Binder design against a CGNR zinc finger protein

The target is a CGNR zinc finger domain-containing protein from an Actinomycetes bacterium.

Target sequence: MDFTHYSDEAVAIAVDLVNSRGSWTGLEYLPDSEAVIRFLGDHGLPAPRSVGKREIENVHTLRERLSAAFTAPDEKTSVNILNKLLDEVGTHPQLTDHDGGGWHLHYVPAGKAVSEQLTAVAAMGLASVIAEHGFRRIGICSADECRDVYIDMSRNKSRRYCDDSCSSRMNVAAYRSRRKQDSA

Starting antibody Fv, with heavy (HC) and light (LC) chains each numbered sequentially: VH: EVQLVESGGGLVKPGGSLRLSCAASGFTSSNYYDHWVRQAPGKGLEWVSSINSKNNQTYYADSVKGRFTISRDNSGNSLFLQMNSLRVEDTAVYYCARMEKIFTGLLYTLRFDNWGQGTLVTVSS VL: QSVLTQTPSASGTPGQRVTISCSGSRSIIDNRDLYWFQQFPGAAPQLLIYRVNERASGVPARFSGSKSDTSASLAISGLRSEDEAHYYCAAKEPFSSIVVFGGGTKVTVL

The predicted pose of the binder on its target:
């Protein structure tokens, strides 16, 4: 049974969905049907032939609600947001042997629109992080003008940046600022 | 000991068709993207097409969309590129490459280590 | 459509440091899936660097990667005659399966 494998991709979906806002670049990475279809495909999810404008808006609304769960001031608030999302979508656990690795659980909402499928998977992914690793593992990038989110798996919960690129950018900026002051 | 081996290249006239194959062996991961990447003589690398192993979702460069079809068998041991309505500008060495999604806990890395040797397609009147 | 731009050539003598640059938009450069490949004549590309600055297995420490806001760099320290090759930067576009390649840089060892 590979519940942990499903959980890993679900967590990746949650993080990538929130970060598709492109807070540092200022770009919308999910602007249209083709982009949403590519996102679904990248994560191994079933993708329809097209996604309507209403569903794209629903995906963006989901993204904002998930972002609120990442940025919540405390665990209770985050858990409440996630539970409301799961209640709204009505998850339906199913046993499957689809990938030949034995029977395992999947959470597949009945009658799924794209936004409902993403809600179920992403909310379950983040819920499993809280349950298994703790709320304090959920972080928001500290880099200037970046609001990307991440999961902190460092030993001391000391991660401050969404990835090494933001860390490098902030360290270079700090170094250049000190050199400018010294040489002026 | 992983390996990718392309075959099926050759000489074809404009408007013709070819089918490229890529045999994969020694791979253990089931979570990857397979890519076709081409290189025209004296030119750089150009992405052509991709397929995701988990759902067989396909992607195409605008220059080949509607003319080329990527596919794979369910085992992941064979990758194909059906090339129709070939043009002189499709002349290139075609590589297959496997980009593996490797999870280490809740983090993943996209590895791009594995490339075939390439197969030459020449489109000439 | 995203573009990666490389200078077409670079050269150095054995023992020197050569740096190759790869320029692009903020969206394509400010992401974690940046790669460098080495290609010898008649051979397939070989991965040198992934995730901006991680060396692939068996790649010597004299190869290193870095980036800024709109540019990625590959540095070759202690240049050797066997380093004469073409070098390509590449990036996976964020949130898609599309890969973008730079135009390549020919490194000549004098």
């Amino acid at each position: 049974m590979d519940f942990t494998h499903y959980s890993d991709e679900a967590v990746a979906i949650a993080v990538d969905l929130v970060n598709s806002r492109g807070s540092w670049t200022g770009l919308e990475y999910l602007p249209d049907s083709e982009a949403v279809i590519r996102f679904l495909g990248d994560h191994g999810l079933p993708a329809p032939r097209s996604v309507g404008k209403r569903e794209i808006e629903n995906v963006h609304t989901l993204r904002e609600r998930l972002s609120a769960a990442f940025t919540a001031p405390d665990e209770k608030t985050s858990v409440n947001i996630l539970n409301k999302l799961l209640d709204e979508v009505g998850t339906h656990p199913q046993l499957t042997d689809h990938d030949g690795g034995g029977w395992h659980l999947h959470y597949v909402p009945a009658g799924k629109a794209v936004s409902e499928q993403l809600t179920a998977v992403a909310a379950m992914g983040l819920a499993s992080v809280i349950a298994e690793h703790g709320f304090r593992r959920i972080g928001i990038c500290s880099a200037d003008e970046c609001r990307d989110v991440y999961i902190d798996m460092s030993r001391n919960k000391s991660r401050r940046y969404c990835d090494d690129s933001c860390s490098s950018r902030m360290n270079v900026a700090a170094y250049r600022s000190r050199r400018k002051q010294d040489s002026a | 000991e992983v390996q990718l081996v392309e075959s099926g290249g050759g000489l074809v006239k404009p408007g013709g068709s070819l089918r490229l194959s890529c045999a994969a062996s020694g791979f253990t991961s089931s979570n990857y993207y397979d890519h076709w990447v081409r290189q025209a003589p004296g030119k750089g690398l150009e992405w052509v097409s991709s397929i995701n192993s988990k759902n067989n979702q396909t992607y195409y460069a605008d220059s080949v969309k509607g003319r080329f079809t990527i596919s794979r068998d369910n085992s992941g041991n064979s990758l194909f590129l059906q090339m129709n309505s070939l043009r002189v500008e499709d002349t290139a060495v075609y590589y297959c490459a496997r980009m593996e999604k490797i999870f280490t806990g809740l983090l993943y890395t996209l590895r791009f280590d594995n490339w075939g040797q390439g197969t030459l397609v020449t489109v000439s009147s | 459509q995203s573009v990666l731009t490389q200078t077409p050539s670079a050269s150095g003598t054995p023992g020197q440091r050569v740096t190759i640059s790869c320029s692009g938009s903020r969206s394509i450069i400010d992401n974690r899936d940046l790669y460098w490949f080495q290609q010898f004549p008649g051979a397939a590309p070989q991965l040198l660097i992934y995730r901006v600055n991680e060396r692939a297995s068996g790649v010597p420490a004299r190869f290193s990667g870095s980036k800024s806001d709109t540019s990625a760099s590959l540095a070759i320290s202690g240049l050797r005659s066997e380093d004469e090759a073409h070098y390509y930067c590449a990036a996976k576009e964020p949130f898609s399966s599309i890969v973008v390649f730079g135009g390549g840089t020919k490194v000549t060892v004098l």

All structures and binding effects here are computed, and none has been measured.

What does isoleucine in place of HC Phe103 do?

Prediction: Computed binding goes down sharply. The phenylalanine lies against target Asp8 and Glu9, whereas the variant cannot be placed reliably on the target. A flat ring probably covers this helix surface better than a shorter, branched chain. The starting design remains the parent, the best design so far.

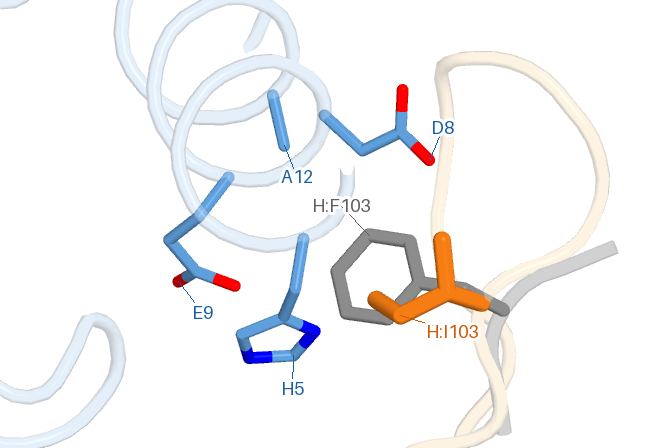
Isoleucine in place of HC Phe103 near target Asp8 and Glu9, with the old side chain gray, the new one orange and target residues blue. Here and below, any dashes link polar atoms that lie close in one sampled model; only those that persist from model to model count as bonds in the text.

How does glycine in place of HC Leu106 fare?

Prediction: The swap is predicted to stabilize the complex, and the variant becomes the parent. Leucine rests against target Val11, His133 and Met153, while glycine only grazes Asp8, Val11 and Ala12. Lost contacts do not explain a gain, but glycine may let the loop settle with less strain.

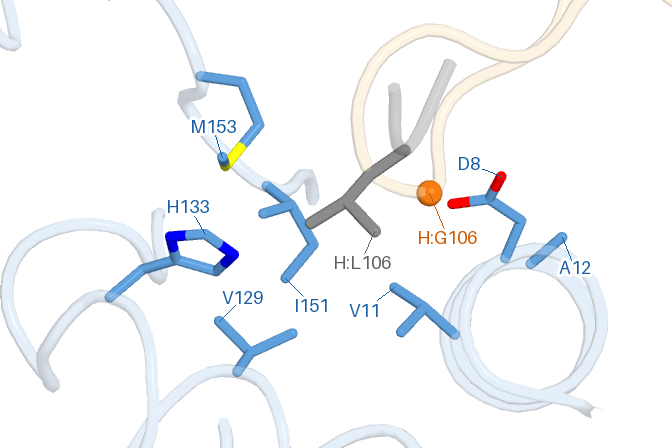
Glycine in place of HC Leu106, with target Asp8, Val11, Ala12, His133 and Met153.

What follows from lysine in place of LC Glu54?

Prediction: The predicted effect is strongly negative, so glutamate stays. It sits near the like charge of target Asp164, where lysine might seem the better partner, yet the variant has no dependable binding position. The contacts leave this unexplained.

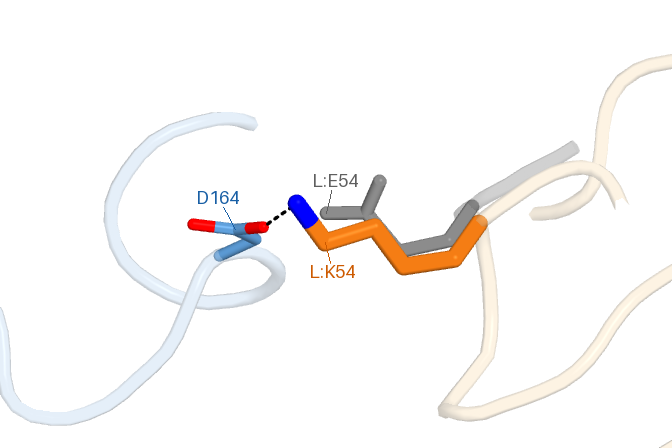
Lysine in place of LC Glu54, beside target Asp164.

What about phenylalanine in place of HC Thr104, together with leucine in place of HC Gly106?

Prediction: This variant is much less likely to bind, by the model, and is dropped. Threonine brushes target Met153, but phenylalanine finds no lasting partner. Leucine reaches target Val11, Val129, His133, Ile151 and Met153. Since leucine already fares worse than glycine here, it plausibly shares the blame, though the round cannot separate the swaps.

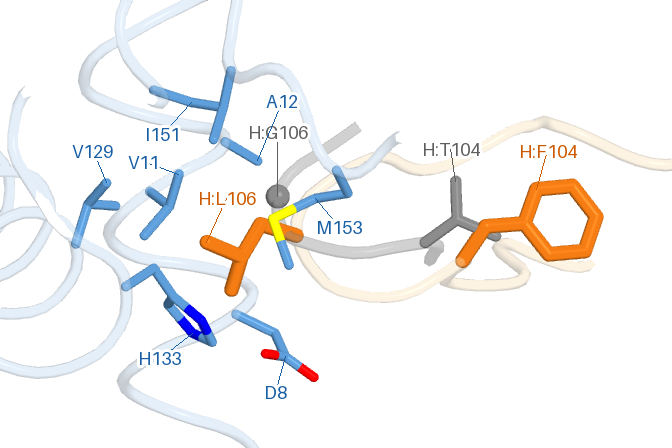
Phenylalanine in place of HC Thr104 and leucine in place of HC Gly106, with target Val11, Val129, His133, Ile151 and Met153.

How does valine in place of HC Tyr33 affect the complex?

Prediction: Computed binding goes down, and the parent is kept. Tyrosine hydrogen-bonds to both the side chain and backbone of target Asp42. Valine, short and without a hydroxyl, makes no steady contact. The salt bridge from HC Lys101 to target Glu9 also disappears, suggesting that the tyrosine helps position its neighbors.

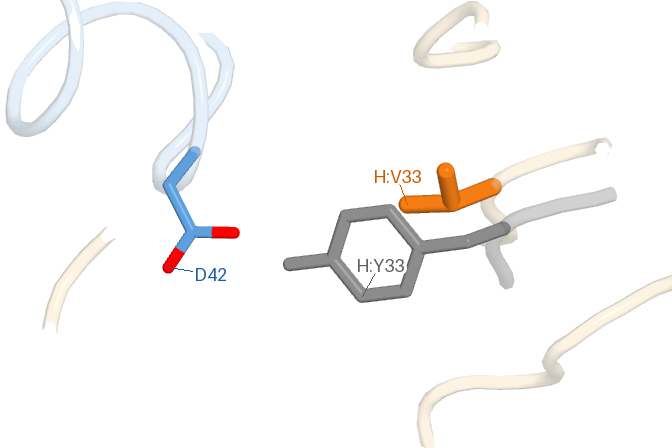
Valine in place of HC Tyr33, beside target Asp42.

What happens with alanine in place of LC Phe95?

Prediction: The swap is predicted to destabilize the complex severely and is discarded. The ring nestles among target Asp16, Ser20, Tyr29 and Phe39. With alanine, the binding arrangement becomes uncertain, probably because a methyl group leaves that space unfilled.

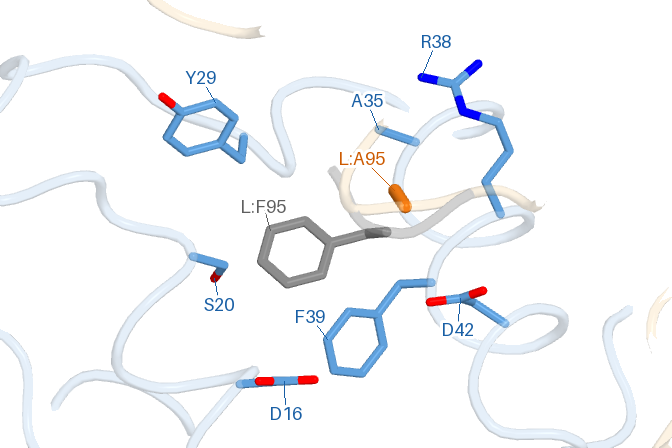
Alanine in place of LC Phe95, overlaid on the parent's pose, with target Asp16, Ser20, Tyr29 and Phe39.

What is the effect of aspartate in place of LC Pro94?

Prediction: By the model, binding becomes far less likely, so proline stays. Proline leans on target Tyr29, while the variant has no trustworthy placement. Aspartate offers little nonpolar surface to that ring, and its charge may be unwelcome near target Asp148.

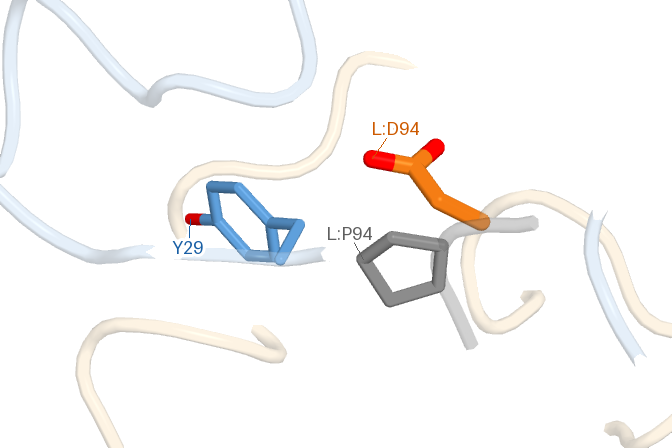
Aspartate in place of LC Pro94, overlaid on the parent's pose, beside target Tyr29.

How does aspartate in place of LC Arg32 turn out?

Prediction: Computed binding falls steeply, leaving the parent unchanged. Arginine forms a salt bridge with target Asp16 and lies against Asp163. The variant cannot be positioned with any assurance, plausibly because the reversed charge repels both.

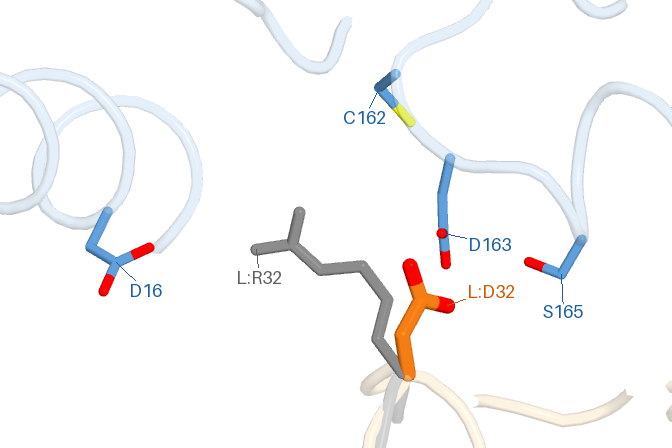
Aspartate in place of LC Arg32, overlaid on the parent's pose, with target Asp16 and Asp163.

What does serine in place of LC Arg51 do?

Prediction: The predicted effect is roughly neutral, and arginine is retained. It sits near the like charge of target Arg159, whereas serine has no consistent target contact. Removing that possible repulsion apparently buys little.

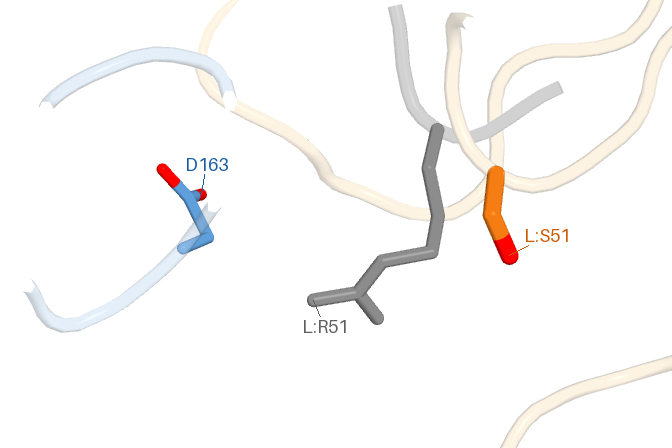
Serine in place of LC Arg51, near target Asp163.

What comes of isoleucine in place of HC Asn52, along with leucine in place of LC Ile29?

Prediction: Computed binding goes up, and both swaps enter the parent. Asparagine hydrogen-bonds to the backbone of target Gly41, while isoleucine at HC 52 rests against that residue. Glycine's exposed backbone may suit a nonpolar cover. Neither residue at LC 29 touches the target steadily, but an indirect effect is possible, so neither swap alone gets the credit.

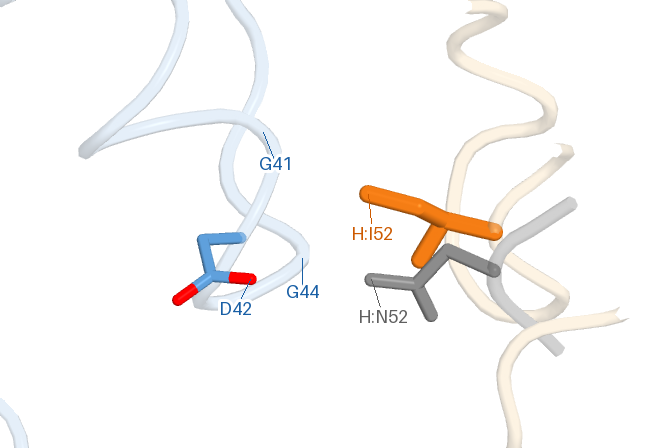
Isoleucine in place of HC Asn52, with target Gly41, Asp42 and Gly44.

How does lysine in place of LC Pro94 fare?

Prediction: The predicted effect is positive, and lysine is carried forward. Like proline, it lies against target Tyr29, and the backbone of LC Leu29 gains a hydrogen bond to target Ser165. Given the aspartate result, this spot seems to favor a hydrocarbon stretch beside the ring and a positive charge near target Asp148.

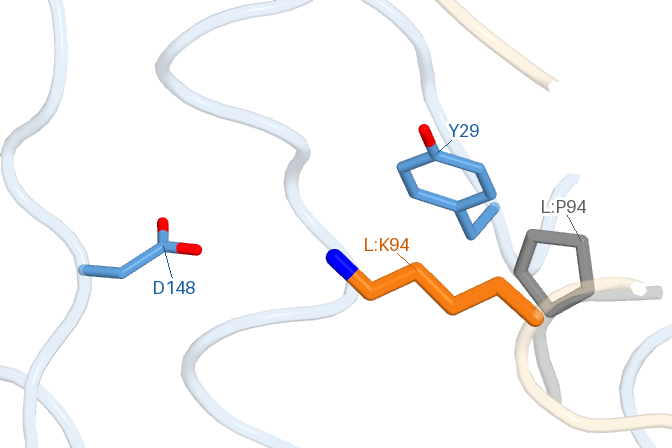
Lysine in place of LC Pro94, with target Tyr29 and Asp148.

What about arginine in place of HC Lys101, combined with asparagine in place of LC Arg26?

Prediction: The pair is predicted to destabilize the complex greatly and is not kept. At HC 101, arginine preserves the salt bridge to target Glu9 but loses the hydrogen bond to the Asp42 backbone. At LC 26, asparagine touches only target Thr25, giving up arginine's hold on Trp24 and its salt bridge to Glu145. Either loss could matter.

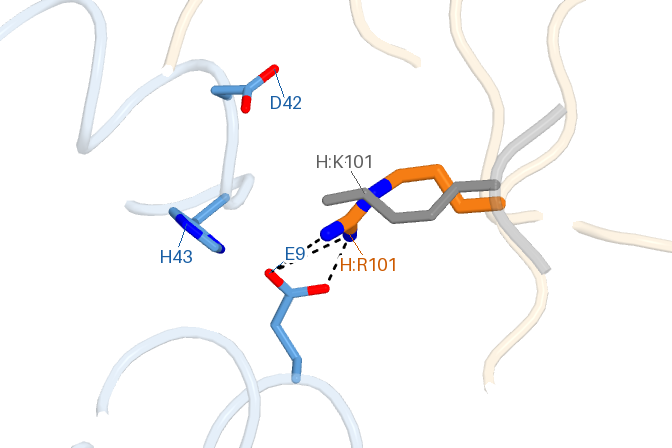
Arginine in place of HC Lys101, with target Glu9, Asp42 and His43.

What follows from methionine in place of LC Asp30?

Prediction: The variant is less likely to bind, by the model, so aspartate stays. Both residues touch target Trp24 and Thr25, but methionine loses the hydrogen bond to Tyr29, and LC Arg26 loses its salt bridge to target Glu145. These polar links seem to outweigh any repulsion between the aspartate and target Asp148.

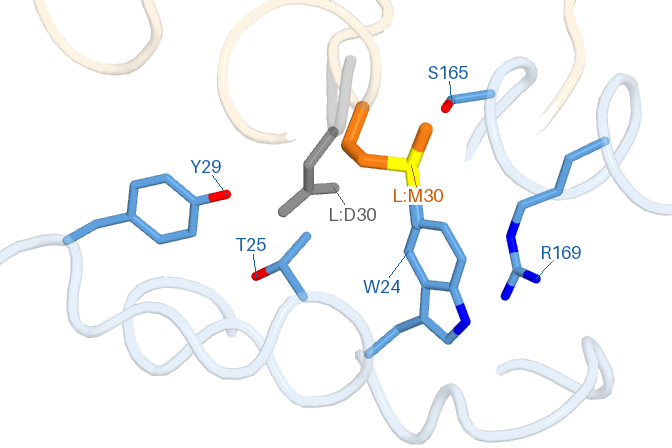
Methionine in place of LC Asp30, with target Trp24, Thr25 and Tyr29.

What does asparagine in place of HC Lys101 do?

Prediction: Computed binding goes down by a wide margin, and the swap is rejected. Lysine links target Glu9 with the Asp42 backbone, while the shorter, neutral asparagine holds neither. HC Lys54 picks up a salt bridge to Glu9, apparently without compensating. Both reach and charge seem to count at HC 101.

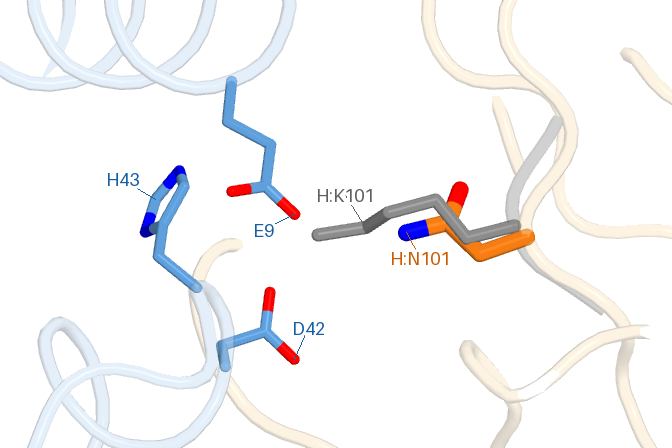
Asparagine in place of HC Lys101, with target Glu9, Asp42 and His43.

The best design overall carries HC Ile52 and Gly106 with LC Leu29 and Lys94. Its interface is modelled with confidence, and its predicted binding is far better than that of the start.

Final sequence: VH: EVQLVESGGGLVKPGGSLRLSCAASGFTSSNYYDHWVRQAPGKGLEWVSSIISKNNQTYYADSVKGRFTISRDNSGNSLFLQMNSLRVEDTAVYYCARMEKIFTGGLYTLRFDNWGQGTLVTVSS VL: QSVLTQTPSASGTPGQRVTISCSGSRSILDNRDLYWFQQFPGAAPQLLIYRVNERASGVPARFSGSKSDTSASLAISGLRSEDEAHYYCAAKEKFSSIVVFGGGTKVTVL

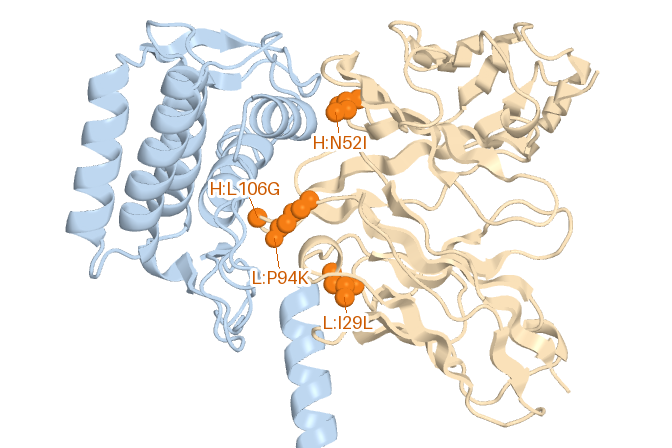
The final complex, with the target pale blue, the binder pale orange and the changed side chains as orange spheres.

For this target, the predictions favor aromatic rings at HC 103, over target Asp8 and Glu9, and at LC 95, by target Tyr29 and Phe39. They favor hydrogen bonding from HC Tyr33 to target Asp42 and from LC Asp30 to target Tyr29. Long, positive side chains suit HC 101, LC 32 and LC 94, which face acidic parts of the target. Glycine is preferred to leucine at HC 106, while HC Ile52 and LC Leu29 are supported only as a pair.

The predictions argue against shrinking those aromatics, placing aspartate at LC 32 or 94, or trading polar links for nonpolar contact at HC 33 or LC 30. They also caution against reversing a charge merely because a like charge is nearby, as at LC Glu54.